# Design review: a minibinder against CopC

The target is the copper homeostasis periplasmic binding protein CopC, from Alphaproteobacteria: MPKALSYALLILAASASSAFAHAHLSSTVPSATSVVAAPTDITLKFSEGVEIGLSGVKVTGPDGHAAPTSEPSLVEGDDTQVRVRPSQPLQPGTYQVDWHVLAKDGHPTHGTYKFTVGP

The starting design is a minibinder of 70 residues: SEKIRKEIKKLKATYKFFKKNVERFFEELDRGEAEVAKGTPAEAREFWKEIFKDYKKKYKKRLKALEAAQ

Backbone model:
């Protein structure tokens, strides 16, 4: 398959570049690098819609072990926002969030960010 | 039932979509033409290989269950 064709599906603007069509992390709740009270939800907002069934979120606690969460789900009516719910209240410390998404246009991307739960 | 047939169709379509796009991404990484948001192209390739491998196992298991329930 020609490589340009996988990016060409993003040519709605008649541009050869597909960089603006890739999903990227726009914002999070809690905010990246923030210090917050223990959240009941962790929400990731992307620059475009994602395929939830092909996306994932992993939360790693300050002890280096996974902090269990719900399966990822979309905020109702918004395929740009992915939410997970910690299974137990988060203890103080810094958490790493590793995410991967498949954008609606088919482009896979992944990343990481951190937030801190205060005492 | 019709519910099960629709679910099988949706499951297969989702799998095909994921497989096609991951394979395209790998070809782009191998030719140095992919945009990589995190890490190296080799790291991205390995990451998505494992994600797809896990999904494929779950897909096959779910498909067998749906076909048996038909």
């Amino acid at each position: 398959m020609p490589k340009a064709l996988s990016y060409a599906l993003l040519i709605l603007a008649a541009s050869a570049s597909s960089a603006f069509a890739h999903a990227h992390l726009s914002s999070t709740v809690p905010s990246a690098t923030s210090v917050v009270a223990a959240p009941t939800d962790i929400t990731l907002k992307f620059s475009e819609g994602v395929e939830i069934g092909l996306s994932g979120v992993k939360v790693t606690g300050p002890d280096g072990h996974a902090a269990p969460t719900s399966e990822p789900s979309l905020v109702e009516g918004d395929d740009t926002q992915v939410r997970v719910r910690p299974s137990q209240p988060l203890q103080p410390g810094t958490y790493q969030v590793d995410w991967h998404v498949l954008a609606k246009d088919g482009h896979p991307t992944h990343g990481t960010y951190k937030f801190t739960v205060g005492p | 039932s019709e519910k099960i047939r629709k679910e099988i169709k949706k499951l297969k379509a989702t799998y095909k979509f994921f497989k096609k796009n991951v394979e395209r991404f790998f070809e782009e990484l191998d030719r140095g033409e992919a945009e990589v948001a995190k890490g190296t192209p080799a790291e991205a390739r390995e990451f998505w290989k494992e994600i797809f491998k896990d999904y494929k196992k779950k897909y096959k298991k779910r498909l067998k269950a749906l076909e048996a329930a038909q």

All structures and effects described here are model predictions, and none has been tested by experiment.

## The site

The site covers the target's strand residues W99 to L102 and G106 to T112, bordered by loops carrying H22, H24, E51 and L54. It is rich in histidines, whose rings offer both flat packing surfaces and hydrogen-bonding atoms.

The binder has two helices joined by a loop. On helix 1, T14, F17, F18 and N21 cover the area around target L54, L102 and G106, while F25 meets target H107 and P108. In the loop, E35 reaches target H22, and K38 lies against target G111 and T112. On helix 2, F47, W48 and I51 gather around target H100, and Y55 touches target L54.

Each trial modifies the parent sequence, meaning the best design so far, and is compared with it. Substitutions carry forward only when they improve on it.

## The helices across the strand face

In trial 1, F17P with R24E probably impairs binding severely. In the parent, F17 rests against target E51, L102 and G106, while R24 has no lasting contact. The variant cannot be placed reliably on the target. Proline removes the aromatic ring and tends to break helices, which makes it the likelier cause, though the pair is not separated.

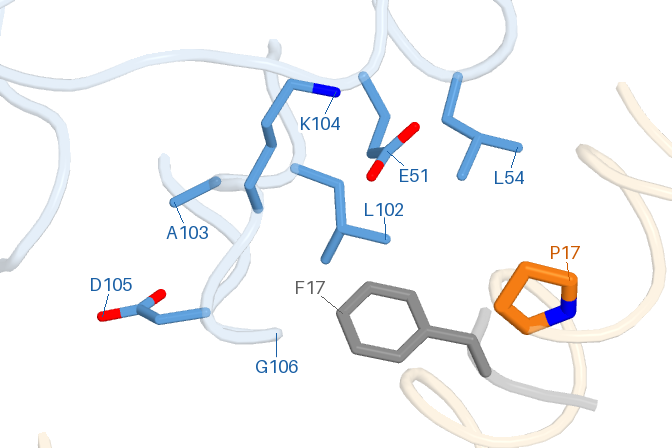
F17P near target E51, L102 and G106, with the old side chain in gray, the new one in orange and target residues in blue. Dashes in these pictures mark polar contacts in a single prediction; the discussion ignores those that don't recur across predictions.

If we introduce F17K and F47S in trial 2, we expect much looser binding. K17 only grazes target D105 and G106. On helix 2, F47 lies against target H100 and H110, whereas S47 just brushes H110, and the binder adopts a different pose. Trading both rings for polar side chains plausibly removes too much packing surface.

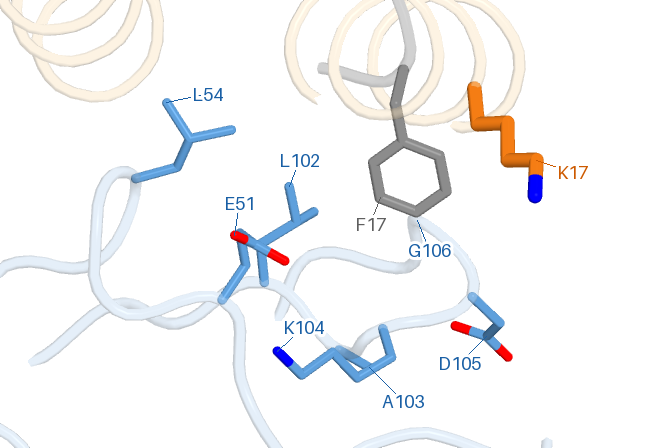
F17K among target E51, L102, D105 and G106.

For the F25L and E28F variant of trial 3, predicted affinity falls relative to the parent sequence. L25 keeps target P108 but loses H107, and binder W48 loses target V101. Position 28, also on helix 1, engages the target with neither side chain. A flat ring may fit position 25 better than a branched chain, but E28F could share the cost.

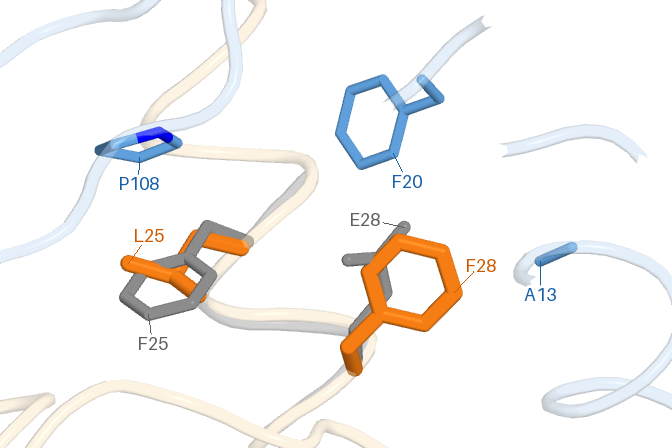
F25L and E28F with target A13, F20 and P108, the old binder laid onto the new pose.

If you make D30E and W48N, as in trial 4, modelled binding goes down sharply. The parent's W48 spans target H100, V101, P108, T109 and H110 and hydrogen-bonds to H110, while D30 sits outside the interface. No dependable binding mode emerges for the variant. Asparagine can form hydrogen bonds, but it presumably cannot replace an indole that bridges both strands.

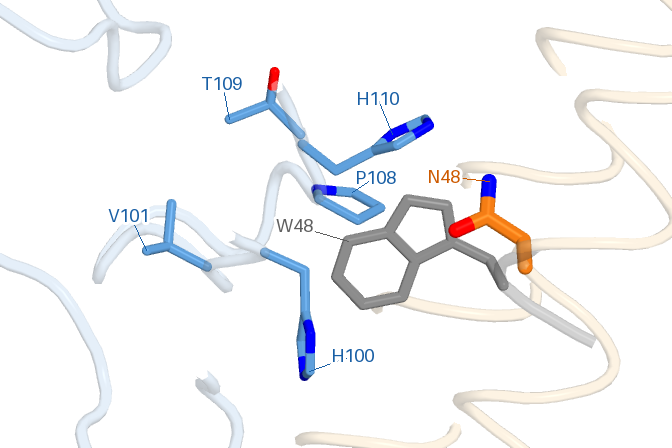
W48N with target H100, P108 and H110, the variant laid onto the parent's pose.

In trial 5, F25Q with W48V probably weakens binding greatly. Both original rings lean on target P108, and with them replaced the binder's placement becomes uncertain. Valine is hydrophobic but short, and glutamine is polar and flexible, so lost coverage of this surface is a reasonable explanation.

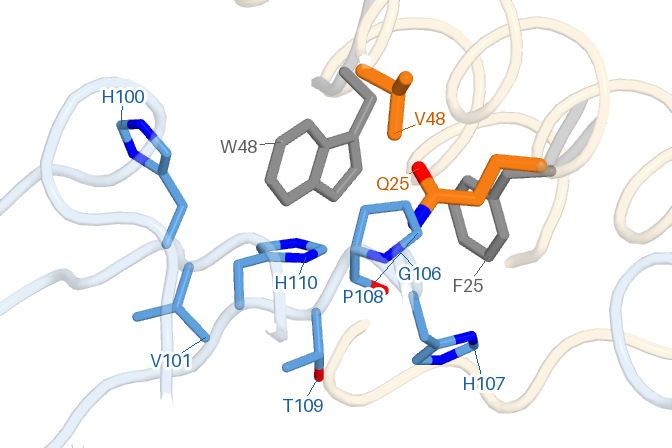
W48V and F25Q with target H100, H107, P108 and H110, the variant laid onto the parent's pose.

## The edges of the site

If we introduce N21L and A34F in trial 6, the prediction is much looser binding. L21 adds target L102 to the G106 contact that N21 makes, and F34, in the loop, newly reaches target H22 and H107. However, the pose shifts, parting binder T14 from target L54, F17 from G106 and F25 from H107. The added bulk may gain its contacts at the expense of the existing fit.

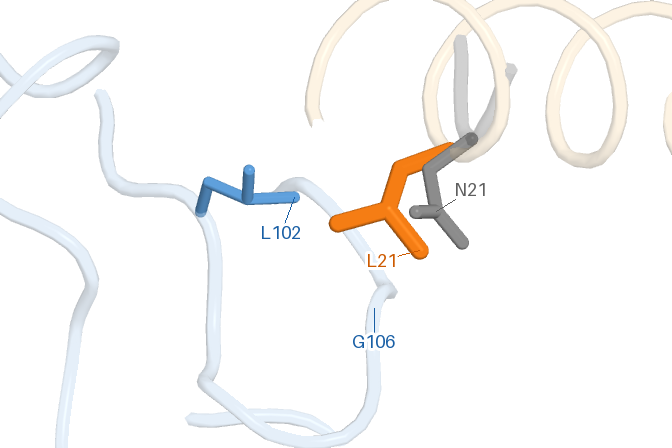
N21L beside target L102 and G106, the old binder laid onto the new pose.

For the F18T and K38R variant of trial 7, computed affinity falls steeply. T18 still touches target L54 and L102, though with a smaller side chain. R38 keeps target T112, leaves G111 and forms a salt bridge with target D98. Helix 2 gains contacts around target G53 and L54, but binder T14 loses L54 and W48 loses its hydrogen bond to target H110. The salt bridge apparently cannot offset the other changes.

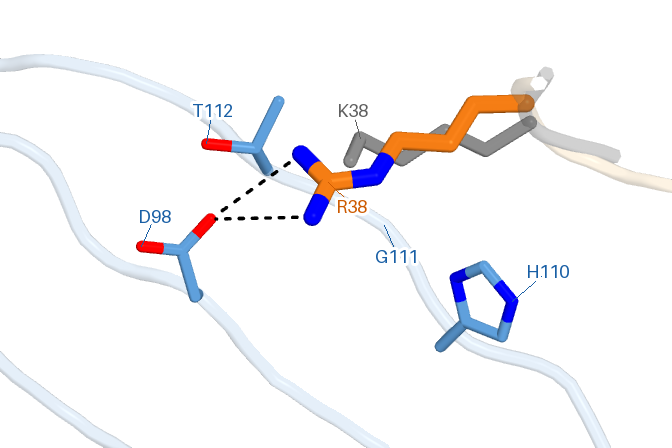
K38R with target D98, H110, G111 and T112.

## The H100 and H110 patch and its surroundings

If you make K20Y and I51S, as in trial 8, predicted binding drops a long way. Position 20 stays off the target. I51 sits against target H100, which the small, polar S51 scarcely reaches, and binder F25 also loses target H107. This suggests that H100 benefits from nonpolar cover at position 51.

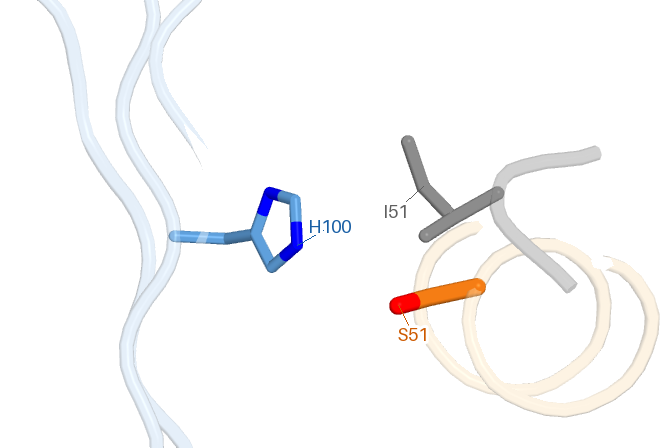
I51S beside target H100.

In trial 9, R31E with F47W probably impairs binding heavily. Position 31 has no stable contact before or after. W47 retains target H110 but exchanges H100 for D98, and binder W48 loses target V101. The larger ring may fit the histidines less well, although the charge reversal at position 31 could contribute.

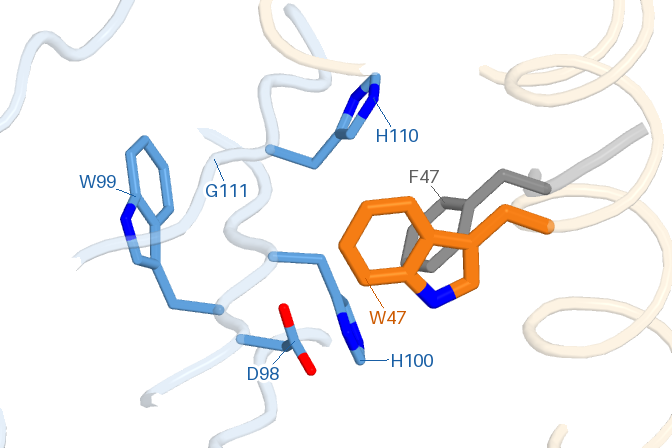
F47W with target D98, H100 and H110.

If we introduce N21S and A44L in trial 10, we expect roughly steady binding. S21 keeps target G106 and adds L102, while L44 settles against target H110, which alanine only skims. As the pose shifts, binder F18 gains target E51 and G53, and I51 gains L54. Meanwhile binder T14, F17 and F25 lose target L54, L102 and H107, respectively. Gains and losses may cancel, and neither substitution is kept.

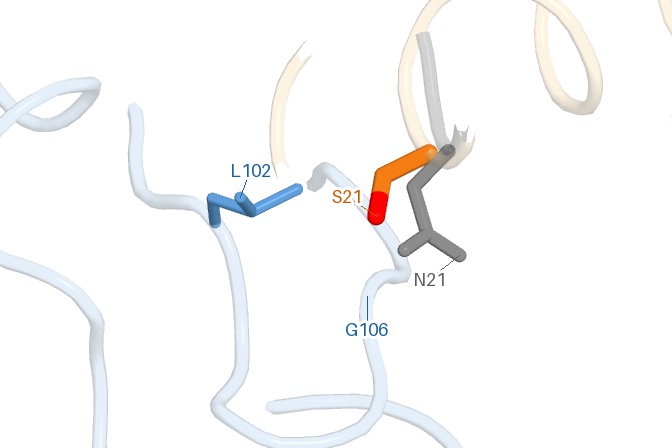
N21S beside target L102 and G106, the old binder laid onto the new pose.

For the D30N and R31M variant of trial 11, predicted affinity stays about level, so the parent sequence stands. Neither helix 1 position engages the target before or after. Binder F25 loses target H107 and W48 loses V101 at no evident cost, so those same losses are unlikely to explain trial 3 on their own.

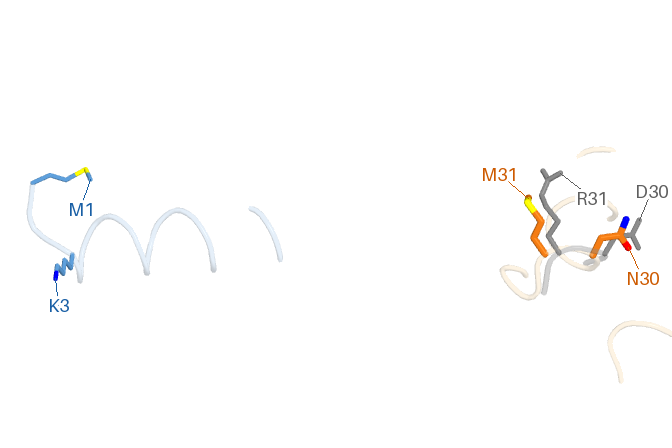
R31M and D30N with target M1 and K3.

If you make F25M and F47T, as in trial 12, modelled binding goes down substantially. M25 holds only target P108, T47 keeps H110 but gives up H100, and binder W48 again loses target V101. Every replacement of F47 loses its H100 contact and fares poorly, which points to that contact mattering, although each comes with another substitution.

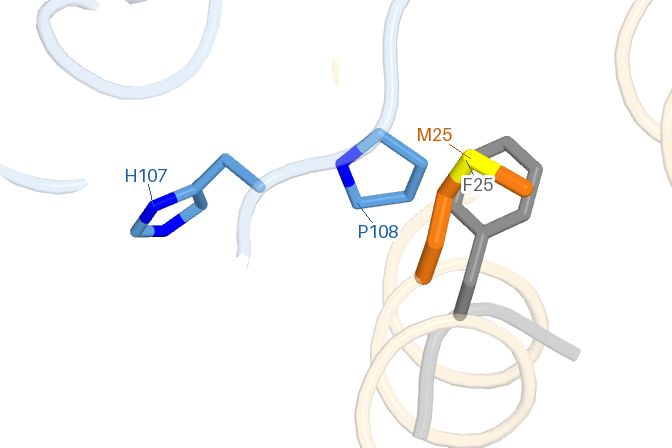
F25M beside target H107 and P108.

In trial 13, E28D with W48R probably damages binding severely. E28 has no consistent target partner in the parent, whereas W48 lies across the middle of the site. The variant yields no trustworthy pose. Arginine is long, but its flexible, charged side chain seems a poor substitute for a broad ring between target H100 and P108.

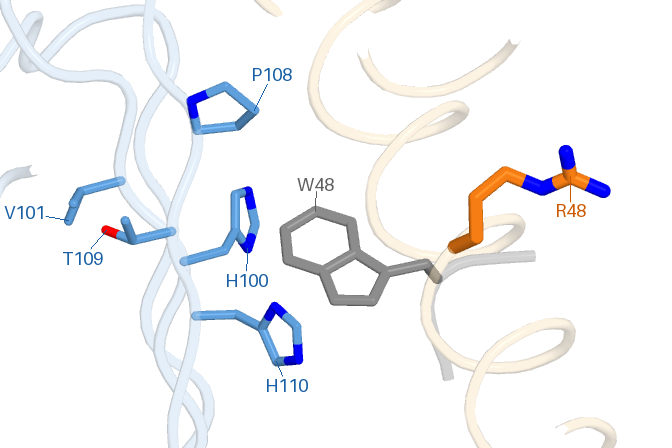
W48R with target H100, P108, T109 and H110.

## The connecting loop and its neighboring helices

If we introduce F26H and A37L in trial 14, the prediction is tighter binding. In the loop, A37 only brushes target T109 and H110, while L37 rests against H24 and T109. Position 26 on helix 1 remains off the target, and binder F25 loses target H107. Leucine plausibly fills space that alanine leaves open, though an indirect effect of F26H cannot be excluded. Both substitutions enter the parent sequence.

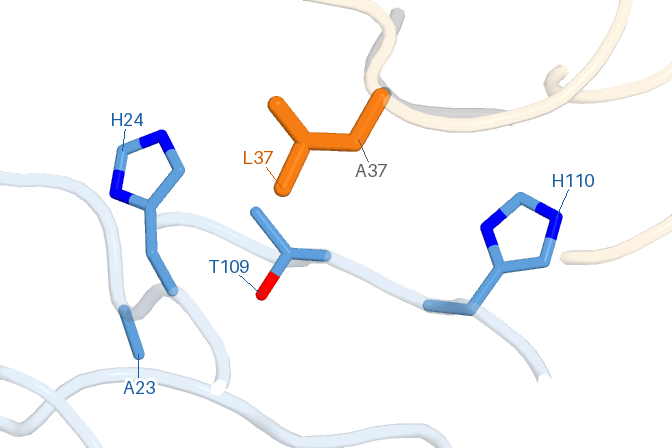
A37L among target A23, H24, T109 and H110.

For the F18L and W48Y variant of trial 15, expected affinity falls far below that of the new parent. There, F18 covers target L54 and L102, and W48 bridges the strands with its hydrogen bond to H110. The variant has no well-defined placement. Both substitutions are conservative but reduce side-chain size, suggesting that shape matters here as well as hydrophobic or aromatic character.

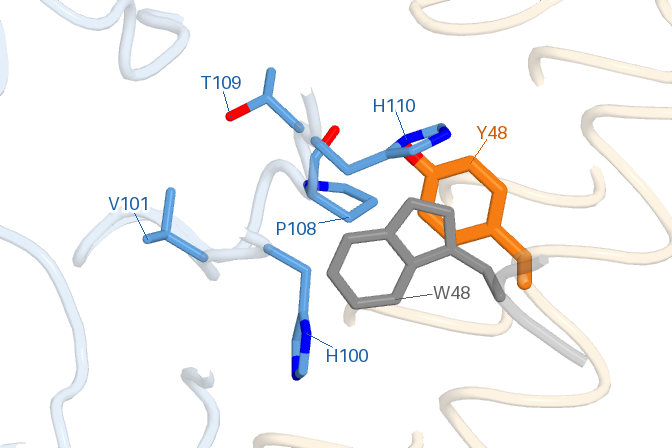
W48Y with target H100, P108 and H110, the variant laid onto the parent's pose.

If you make E35L and K38E, as in trial 16, predicted binding goes up. In the parent, E35 hydrogen-bonds to target H22 and H24. L35 gives up those bonds but stays against H22. K38 touches target H110, G111 and T112, whereas E38 leaves H110, keeps the others and hydrogen-bonds to both the backbone and side chain of T112. These bonds may anchor the loop while leucine covers the histidine ring, but the contributions are not separated. Both substitutions are kept.

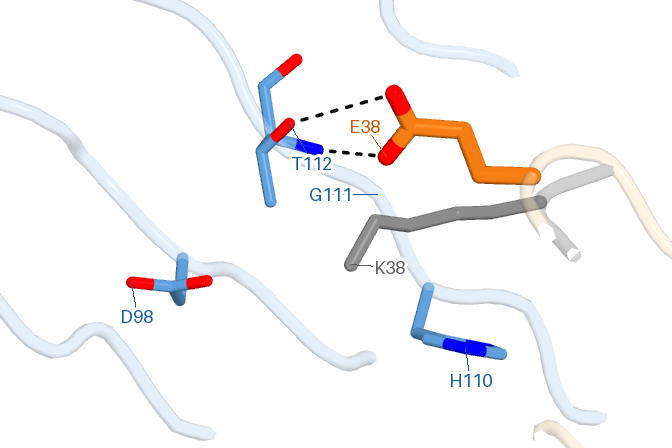
K38E with target D98, H110, G111 and T112.

## The whole interface

The best design carries F26H, E35L, A37L and K38E. It is predicted to bind far better than the starting design, and its interface is modelled with confidence.

Its sequence is: SEKIRKEIKKLKATYKFFKKNVERFHEELDRGEALVLEGTPAEAREFWKEIFKDYKKKYKKRLKALEAAQ

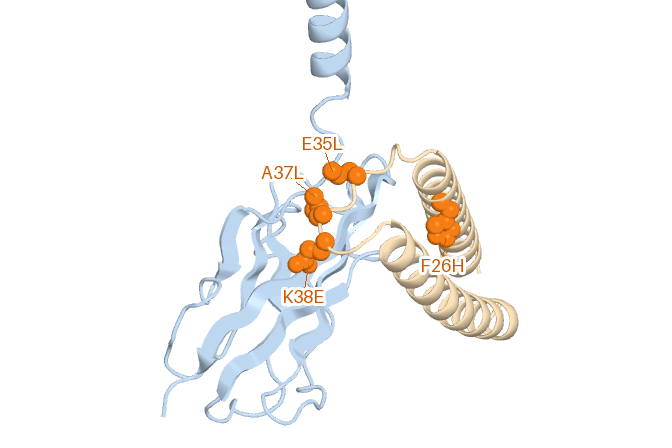
The final complex, with the target in pale blue, the binder in pale orange and side chains that differ from the start as orange spheres.

The predictions favor an aromatic core on the binder's helices. W48 spans the target's strands and hydrogen-bonds to H110, with F47 and the nonpolar I51 covering target H100. Binder F17 and F18 cover target L54 and L102, and F25 meets target P108. In the binder's loop, they favor leucines at 35 and 37 against target H22, H24 and T109, and a glutamate at 38 that accepts hydrogen bonds from target T112.

They argue against shrinking the core side chains or making them polar, enlarging F47, placing proline within helix 1, or assuming that an added contact or salt bridge will pay for a disturbed fit. Because every trial pairs two substitutions, each preference at a single position remains an inference.